Substitutions in a nanobody against a DUF1905 protein

The target is a bacterial DUF1905 domain-containing protein.

Target sequence: MNNKTYEFIAEIKKVPDIDGAYIEFPYDIKQEFGKGRVKVSATFNGESYNGSLVNMGLKNEDGSICYIIGIRKDIRQKINKQVGEKIKVTIKERE

Starting nanobody, numbered sequentially along the chain: QVQLQESGGGLVQAGGSLRLSCAAAGRSISSFSSGWFRQAPGKEREFVGTMYKISGSTYYADSVKGRFIISRDNAKNTVYLQMNSLKPEDTAVYYCAADLIEPDDDDDDLYWGQGTQVTVSS

A model of the two together, with the target as the first chain:
């Protein structure tokens, strides 16, 4: 298990066709974790959130897989942020 | 939670075509990645293809690439598997699956339908 904590600024992106949102992870999770799906403990502007880094069919500009994590509506409400706004994200692998 | 029900299986001659349907209830099909798997008698279940939730792009196993096409109809909340140029080795029970990721759920999160039998005669 990787003990590294990842910190970055990210924009909240809208899931098409539903009231959902996600954050792009700016690293390659196969290189960082040796897996194609990773359970993580995250914070969004300090608010804790358990989720997973996953492939949902997005690509980075260089053609590599863009991995994402969902950010629930209740979390967006707690931190008073909406789609299009930037937040500070921390991510650490969990069991 | 999501409930999945496959239909459209049956007996078809080699070289023929068949379209399977996977009707979803409980959640919109746009809220999960859709997958198709199959299991022949005495064999392990194998991956057929997937349609990714966000991009809507598809990815197929080599054994079906170019012959099988996944699509969806949001109005009917249904995912389809169009199977063309069928071969006897495509004979199997076909399952649709939903890939749901819940924030507080630590389980591997594939939800399965009941399966539909496809038999391809030579």

All structures and effects on binding are computed predictions, not measurements.

In round 1, S30L with P103D appears to boost predicted binding. The starting nanobody cannot be placed reliably on the target, but this variant can. Its Leu30 in CDR1 meets target Ile18, plausibly a useful hydrophobic contact, while Asp103 in CDR3 has no consistent partner. Both substitutions are carried forward.

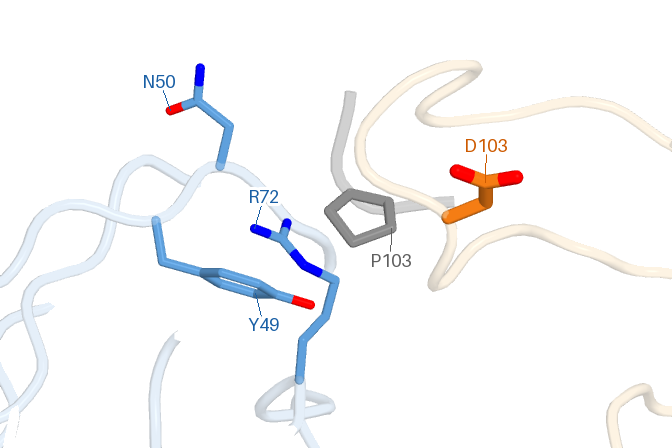
P103D with target Tyr49, Asn50 and Arg72; close-ups show old side chains in gray, new ones in orange and target residues in blue. Throughout, dashed lines are the polar contacts of just the one model drawn; a bond that most other predictions lack is treated as absent in the text.

Given D104Y and D107N, the round 2 variant is expected to equal the best design so far. Tyr104 still rests against target Arg72 but lacks the aspartate's salt bridge, and position 107 remains unengaged. Neither charge seems essential, and neither substitution is kept.

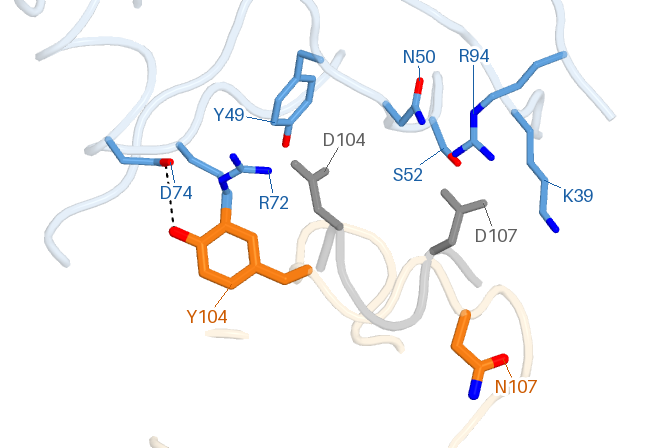
D104Y and D107N with target Tyr49, Asn50, Arg72 and Arg94.

The round 3 variant, Y52H with D107I, is likely to bind far less avidly. Tyr52 in CDR2 lay along target Asn55, Met56 and Gly57, and the variant has no reliable placement. Since Asp107 had no stable contact, losing the tyrosine's fit is the likelier cause.

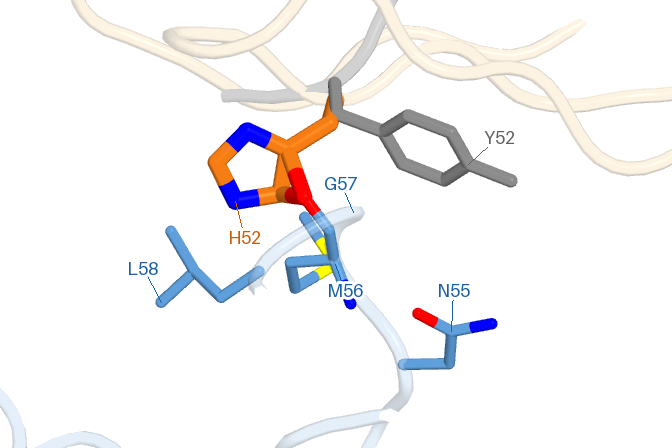
Y52H with target Asn55, Met56 and Gly57.

In round 4, I101V and D104P render the modelled binder less sticky. In CDR3, the shorter Val101 keeps target Val54 but trades Arg37 and Ser52 for Met56. Pro104 touches target Tyr49 and Arg72 without the salt bridge. The two effects cannot be separated.

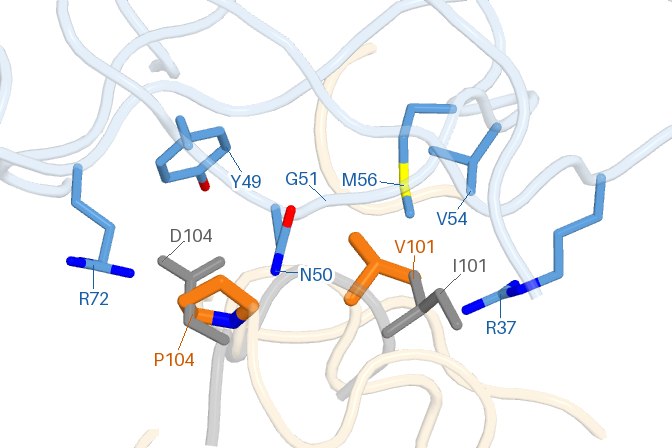
I101V and D104P with target Arg37, Tyr49, Val54, Met56 and Arg72.

Introduced in round 5, Y52N, I101T and E102I produce a large predicted loss in binding, leaving no dependable model of the complex. Smaller polar residues replace Tyr52 and Ile101, probably sacrificing hydrophobic surface, and Glu102, which touched target Met56, changes with them.

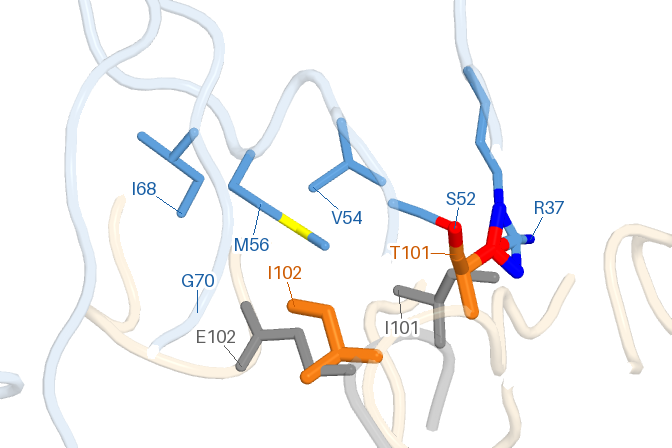
E102I and I101T with target Arg37, Ser52, Val54 and Met56.

In round 6, S55D with D107T appears to compromise predicted binding severely, and the binder's placement becomes uncertain. Ser55 in CDR2 hydrogen-bonded to the backbone of target Met56 and Gly57. So close an approach may leave little room for a larger side chain.

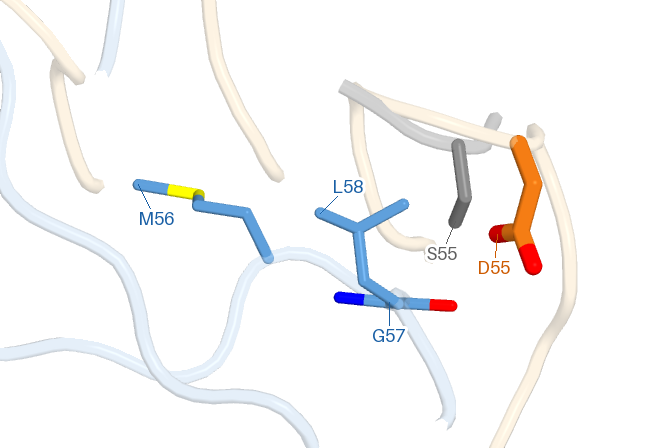
S55D with target Met56, Gly57 and Leu58.

Given Y52W and S57Y, the round 7 variant is expected to fall far short of the best design so far, and it finds no reliable orientation. Both substitutions add bulk beside target Gly57, which binder Ser57 only grazed, so crowding is possible.

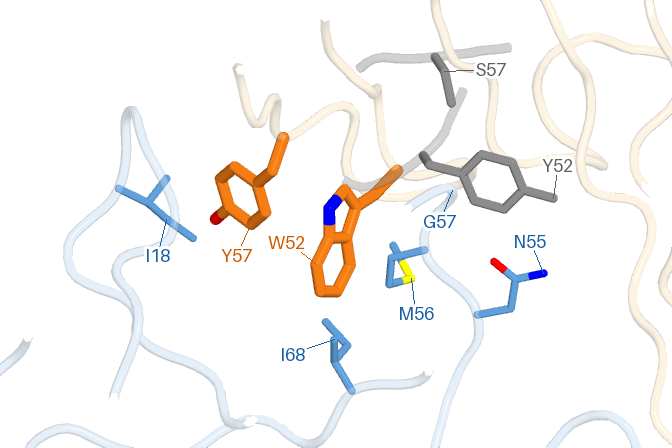
Y52W and S57Y with target Asn55, Met56 and Gly57.

The round 8 variant, I54L, is likely to bind far more avidly. Like isoleucine, Leu54 in CDR2 nestles among target Val15, Tyr22, Met56, Leu58 and Ile68 and pairs its backbone with Met56. Its different branching may seat the loop better here. Binder Lys53 moves from target Met56 to bond with Pro16 and Asp17, Asp99 reaches Met56, and Ile101 leaves Arg37 and Ser52. I54L is carried forward.

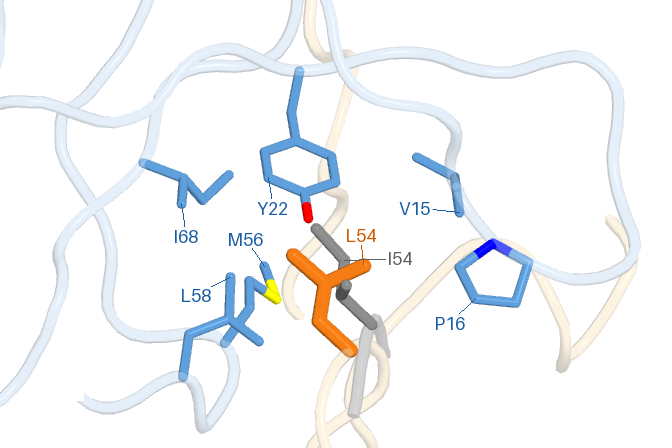
I54L with target Val15, Tyr22, Met56, Leu58 and Ile68.

In round 9, L30S, K53A and D103P render the modelled binder much stickier. Ala53 only brushes target Met56, giving up the lysine's salt bridge to Asp17 and hydrogen bond to Pro16. Ser30 stays peripheral, and Pro103 retains a backbone hydrogen bond to target Tyr49. Binder Asp105 and Asp106 gain hydrogen bonds to the backbone of target Asn50, suggesting a better-seated CDR3. All three are carried forward, undoing the round 1 substitutions.

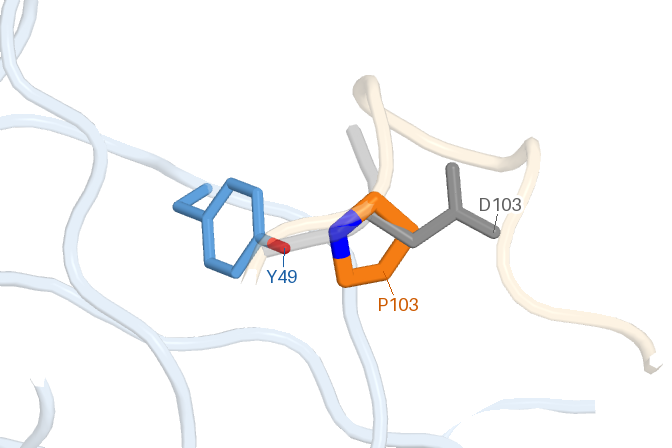
D103P with target Tyr49.

Introduced in round 10, Y52L, I101V and P103G produce a large predicted loss in binding. Leu52 no longer reaches target Asn55, and Val101 loses Val15. The binder's new bonds to the Asn50 backbone also disappear, perhaps because glycine loosens CDR3.

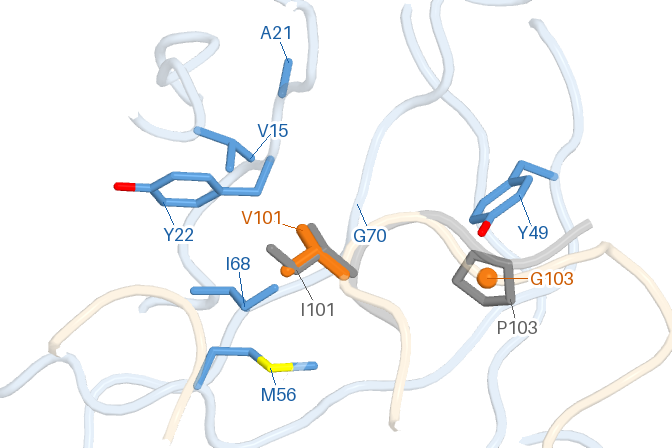
I101V and P103G with target Val15, Tyr49, Met56 and Gly70.

In round 11, L54Y with D108P appears to weaken predicted binding sharply. Tyr54 keeps the leucine's partners and adds target Pro16. Pro108 in CDR3, however, forfeits the aspartate's hydrogen bonds to target Arg37 and Ser52 and its salt bridge to Arg94. That loss is the more visible explanation, although the tyrosine may contribute.

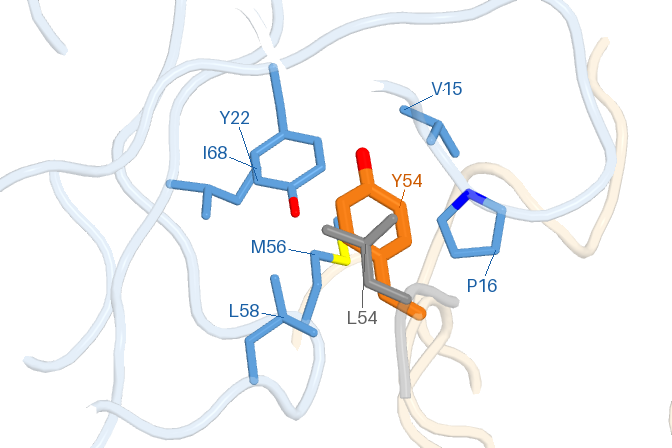
L54Y with target Val15, Pro16, Tyr22, Met56, Leu58 and Ile68.

Given D105F, D106Y and D109Q, the round 12 variant is expected to fall short of the best design so far. These CDR3 aspartates formed salt bridges with target Arg72, Arg94 and Lys39, respectively. New aromatic contacts, and a replacement bridge from binder Asp104 to Arg72, apparently do not make up for them.

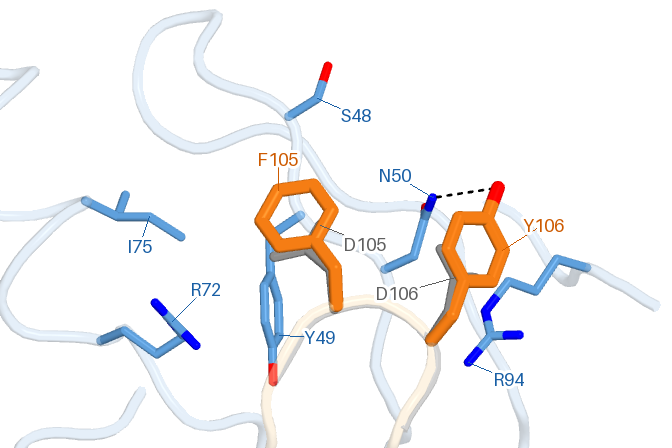
D105F and D106Y with target Tyr49, Asn50, Arg72 and Arg94.

The round 13 variant, I101Y, is likely to bind far less avidly. The ring keeps target Val15 and Met56 and extends to Ile18 and Ile68. Yet binder Glu102 loses its salt bridge to target Arg76, and Asp106 its backbone pairing with Asn50, suggesting that the bulk displaces CDR3.

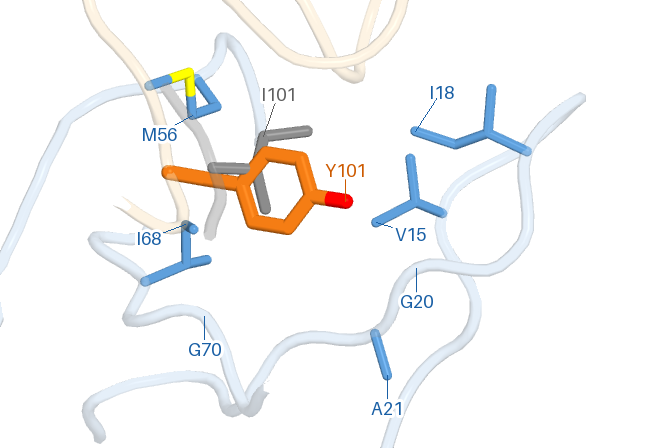
I101Y with target Val15, Ile18, Met56, Ile68 and Gly70.

In round 14, S31T, Y52I and S55Q render the modelled binder much less sticky, with no trustworthy placement. Ser31 in CDR1 merely skimmed target Ile18, so suspicion falls on the loss of Tyr52 and Ser55, which both lay against target Gly57.

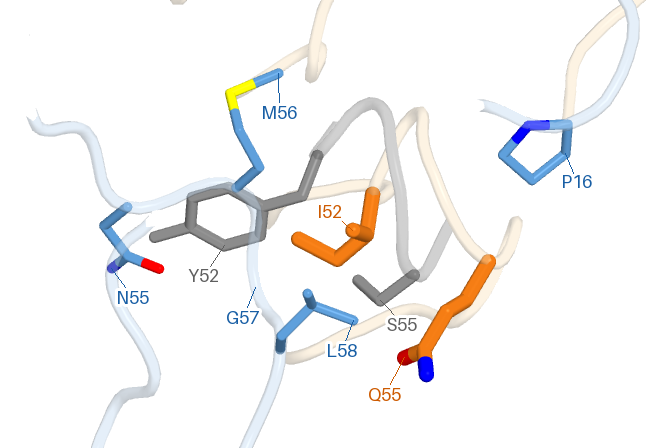
S55Q and Y52I with target Asn55, Met56 and Gly57.

Introduced in round 15, S33D, D99W and D108L produce a large predicted loss in binding and an unresolved complex. Ser33 in CDR1 made only glancing contacts, but Asp99 and Asp108 paired with target Arg37 and Arg94. Hydrophobic replacements cannot form those salt bridges, which may explain the result.

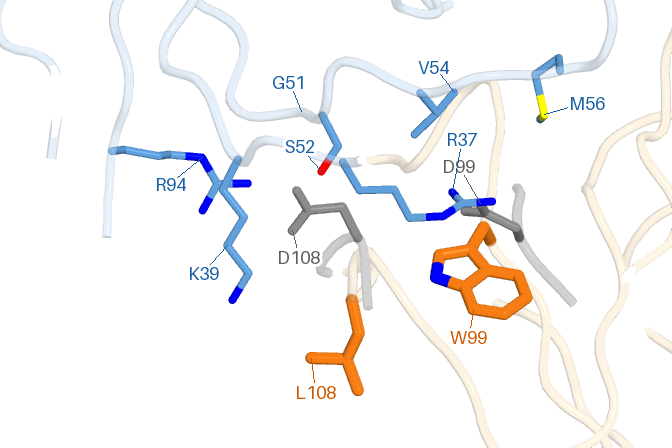
D108L and D99W with target Arg37, Ser52 and Arg94.

In round 16, D106E appears to be neutral for predicted binding and is not kept. The longer glutamate preserves the hydrogen bonds to target Asn50 but loses the salt bridge to Arg94, so that bridge alone seems dispensable.

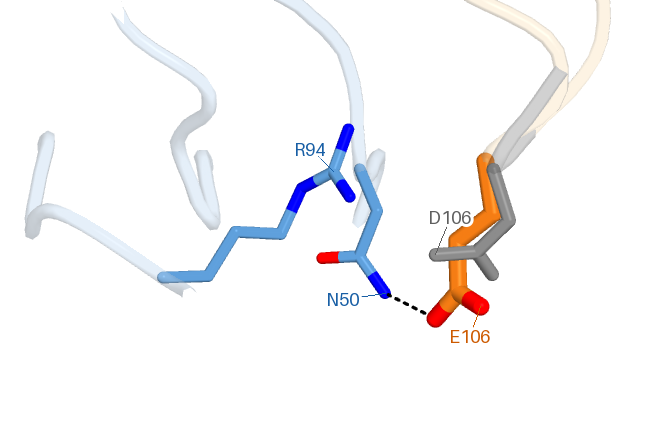
D106E with target Asn50 and Arg94.

Given D99W and D105I, the round 17 variant is expected to fall far below the best design so far. Trp99 gains a hydrogen bond to the backbone of target Asn55, but salt bridges to Arg37 and Arg72 vanish, and binder Asp106 loses its hydrogen bonds to Asn50. This basic surface seems to prefer acidic partners.

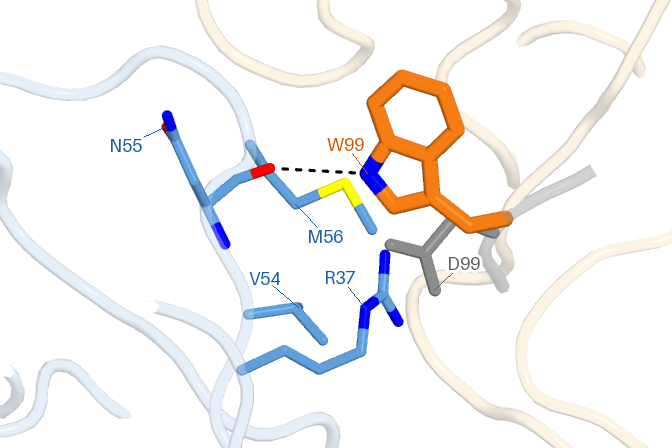
D99W with target Arg37, Asn55 and Met56.

The round 18 variant, I101L with E102P, is likely to bind far less avidly. Leu101 keeps target Val15 and Met56 but loses backbone pairing with Gly70, and Pro102 cannot form the salt bridge to Arg76. Backbone bonds to target Tyr49 and Asn50 also disappear, consistent with a distorted CDR3.

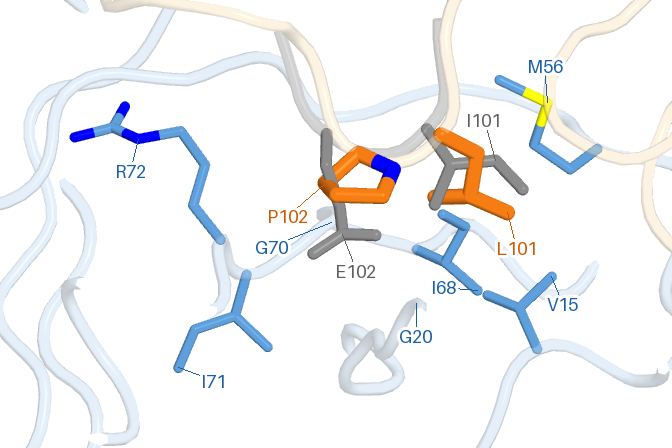
E102P and I101L with target Val15, Met56, Gly70 and Arg72.

In round 19, I29V, A53P and L54I leave the modelled binder about as sticky as before and are not kept. Val29 stays out of contact, while Pro53 settles against target Met56. Ile54 gains target Pro16 but loses Val15, Ile68 and backbone pairing with Met56. Given round 8, either the other substitutions compensate or leucine's advantage depends on its neighbors.

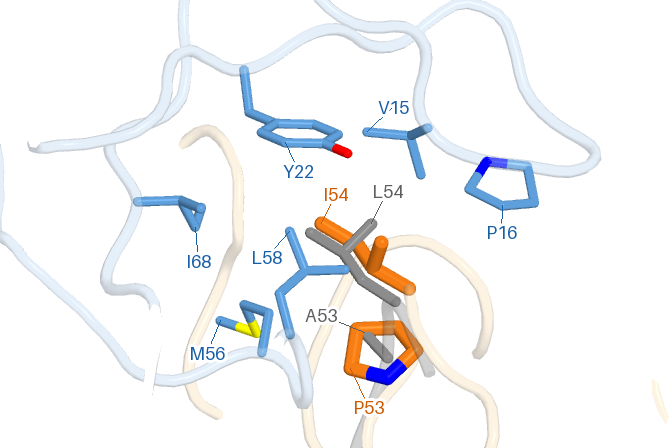
L54I and A53P with target Val15, Pro16, Tyr22, Met56 and Leu58.

The best design overall comes from round 9. It differs from the start only by K53A and I54L, is confidently placed, and is predicted to bind far better.

Final sequence: QVQLQESGGGLVQAGGSLRLSCAAAGRSISSFSSGWFRQAPGKEREFVGTMYALSGSTYYADSVKGRFIISRDNAKNTVYLQMNSLKPEDTAVYYCAADLIEPDDDDDDLYWGQGTQVTVSS

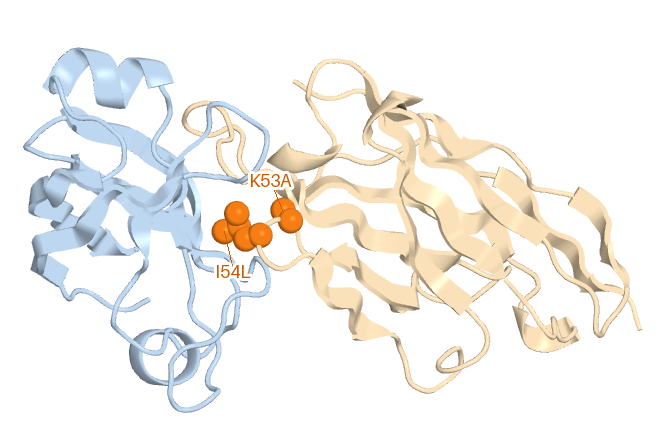
The final complex, with the target in pale blue, the binder in pale orange and side chains that differ from the start as orange spheres.

The predictions favor a binder that fits the hydrophobic patch around target Met56 closely. Leu54 fills it, with a compact neighbor at 53 tolerated in place of lysine. Tyr52 and the small Ser55 follow the target's Asn55 to Gly57 loop, and Ile101 meets target Val15 and Met56 while pairing with Gly70. Every variant replacing Tyr52, Ser55 or Ile101 fares worse, although only I101Y is tested alone.

The predictions also favor an acidic CDR3, with binder Asp99, Glu102, Asp105, Asp108 and Asp109 facing target Arg37, Arg76, Arg72, Arg94 and Lys39, respectively. Pro103 and an aspartate or glutamate at 106 hold the loop along target Tyr49 and Asn50, while positions 104 and 107 seem more permissive. The changes to avoid are added bulk at 101, removal of several charge-paired acids at once, and substitutions that pull CDR3 off the target's backbone.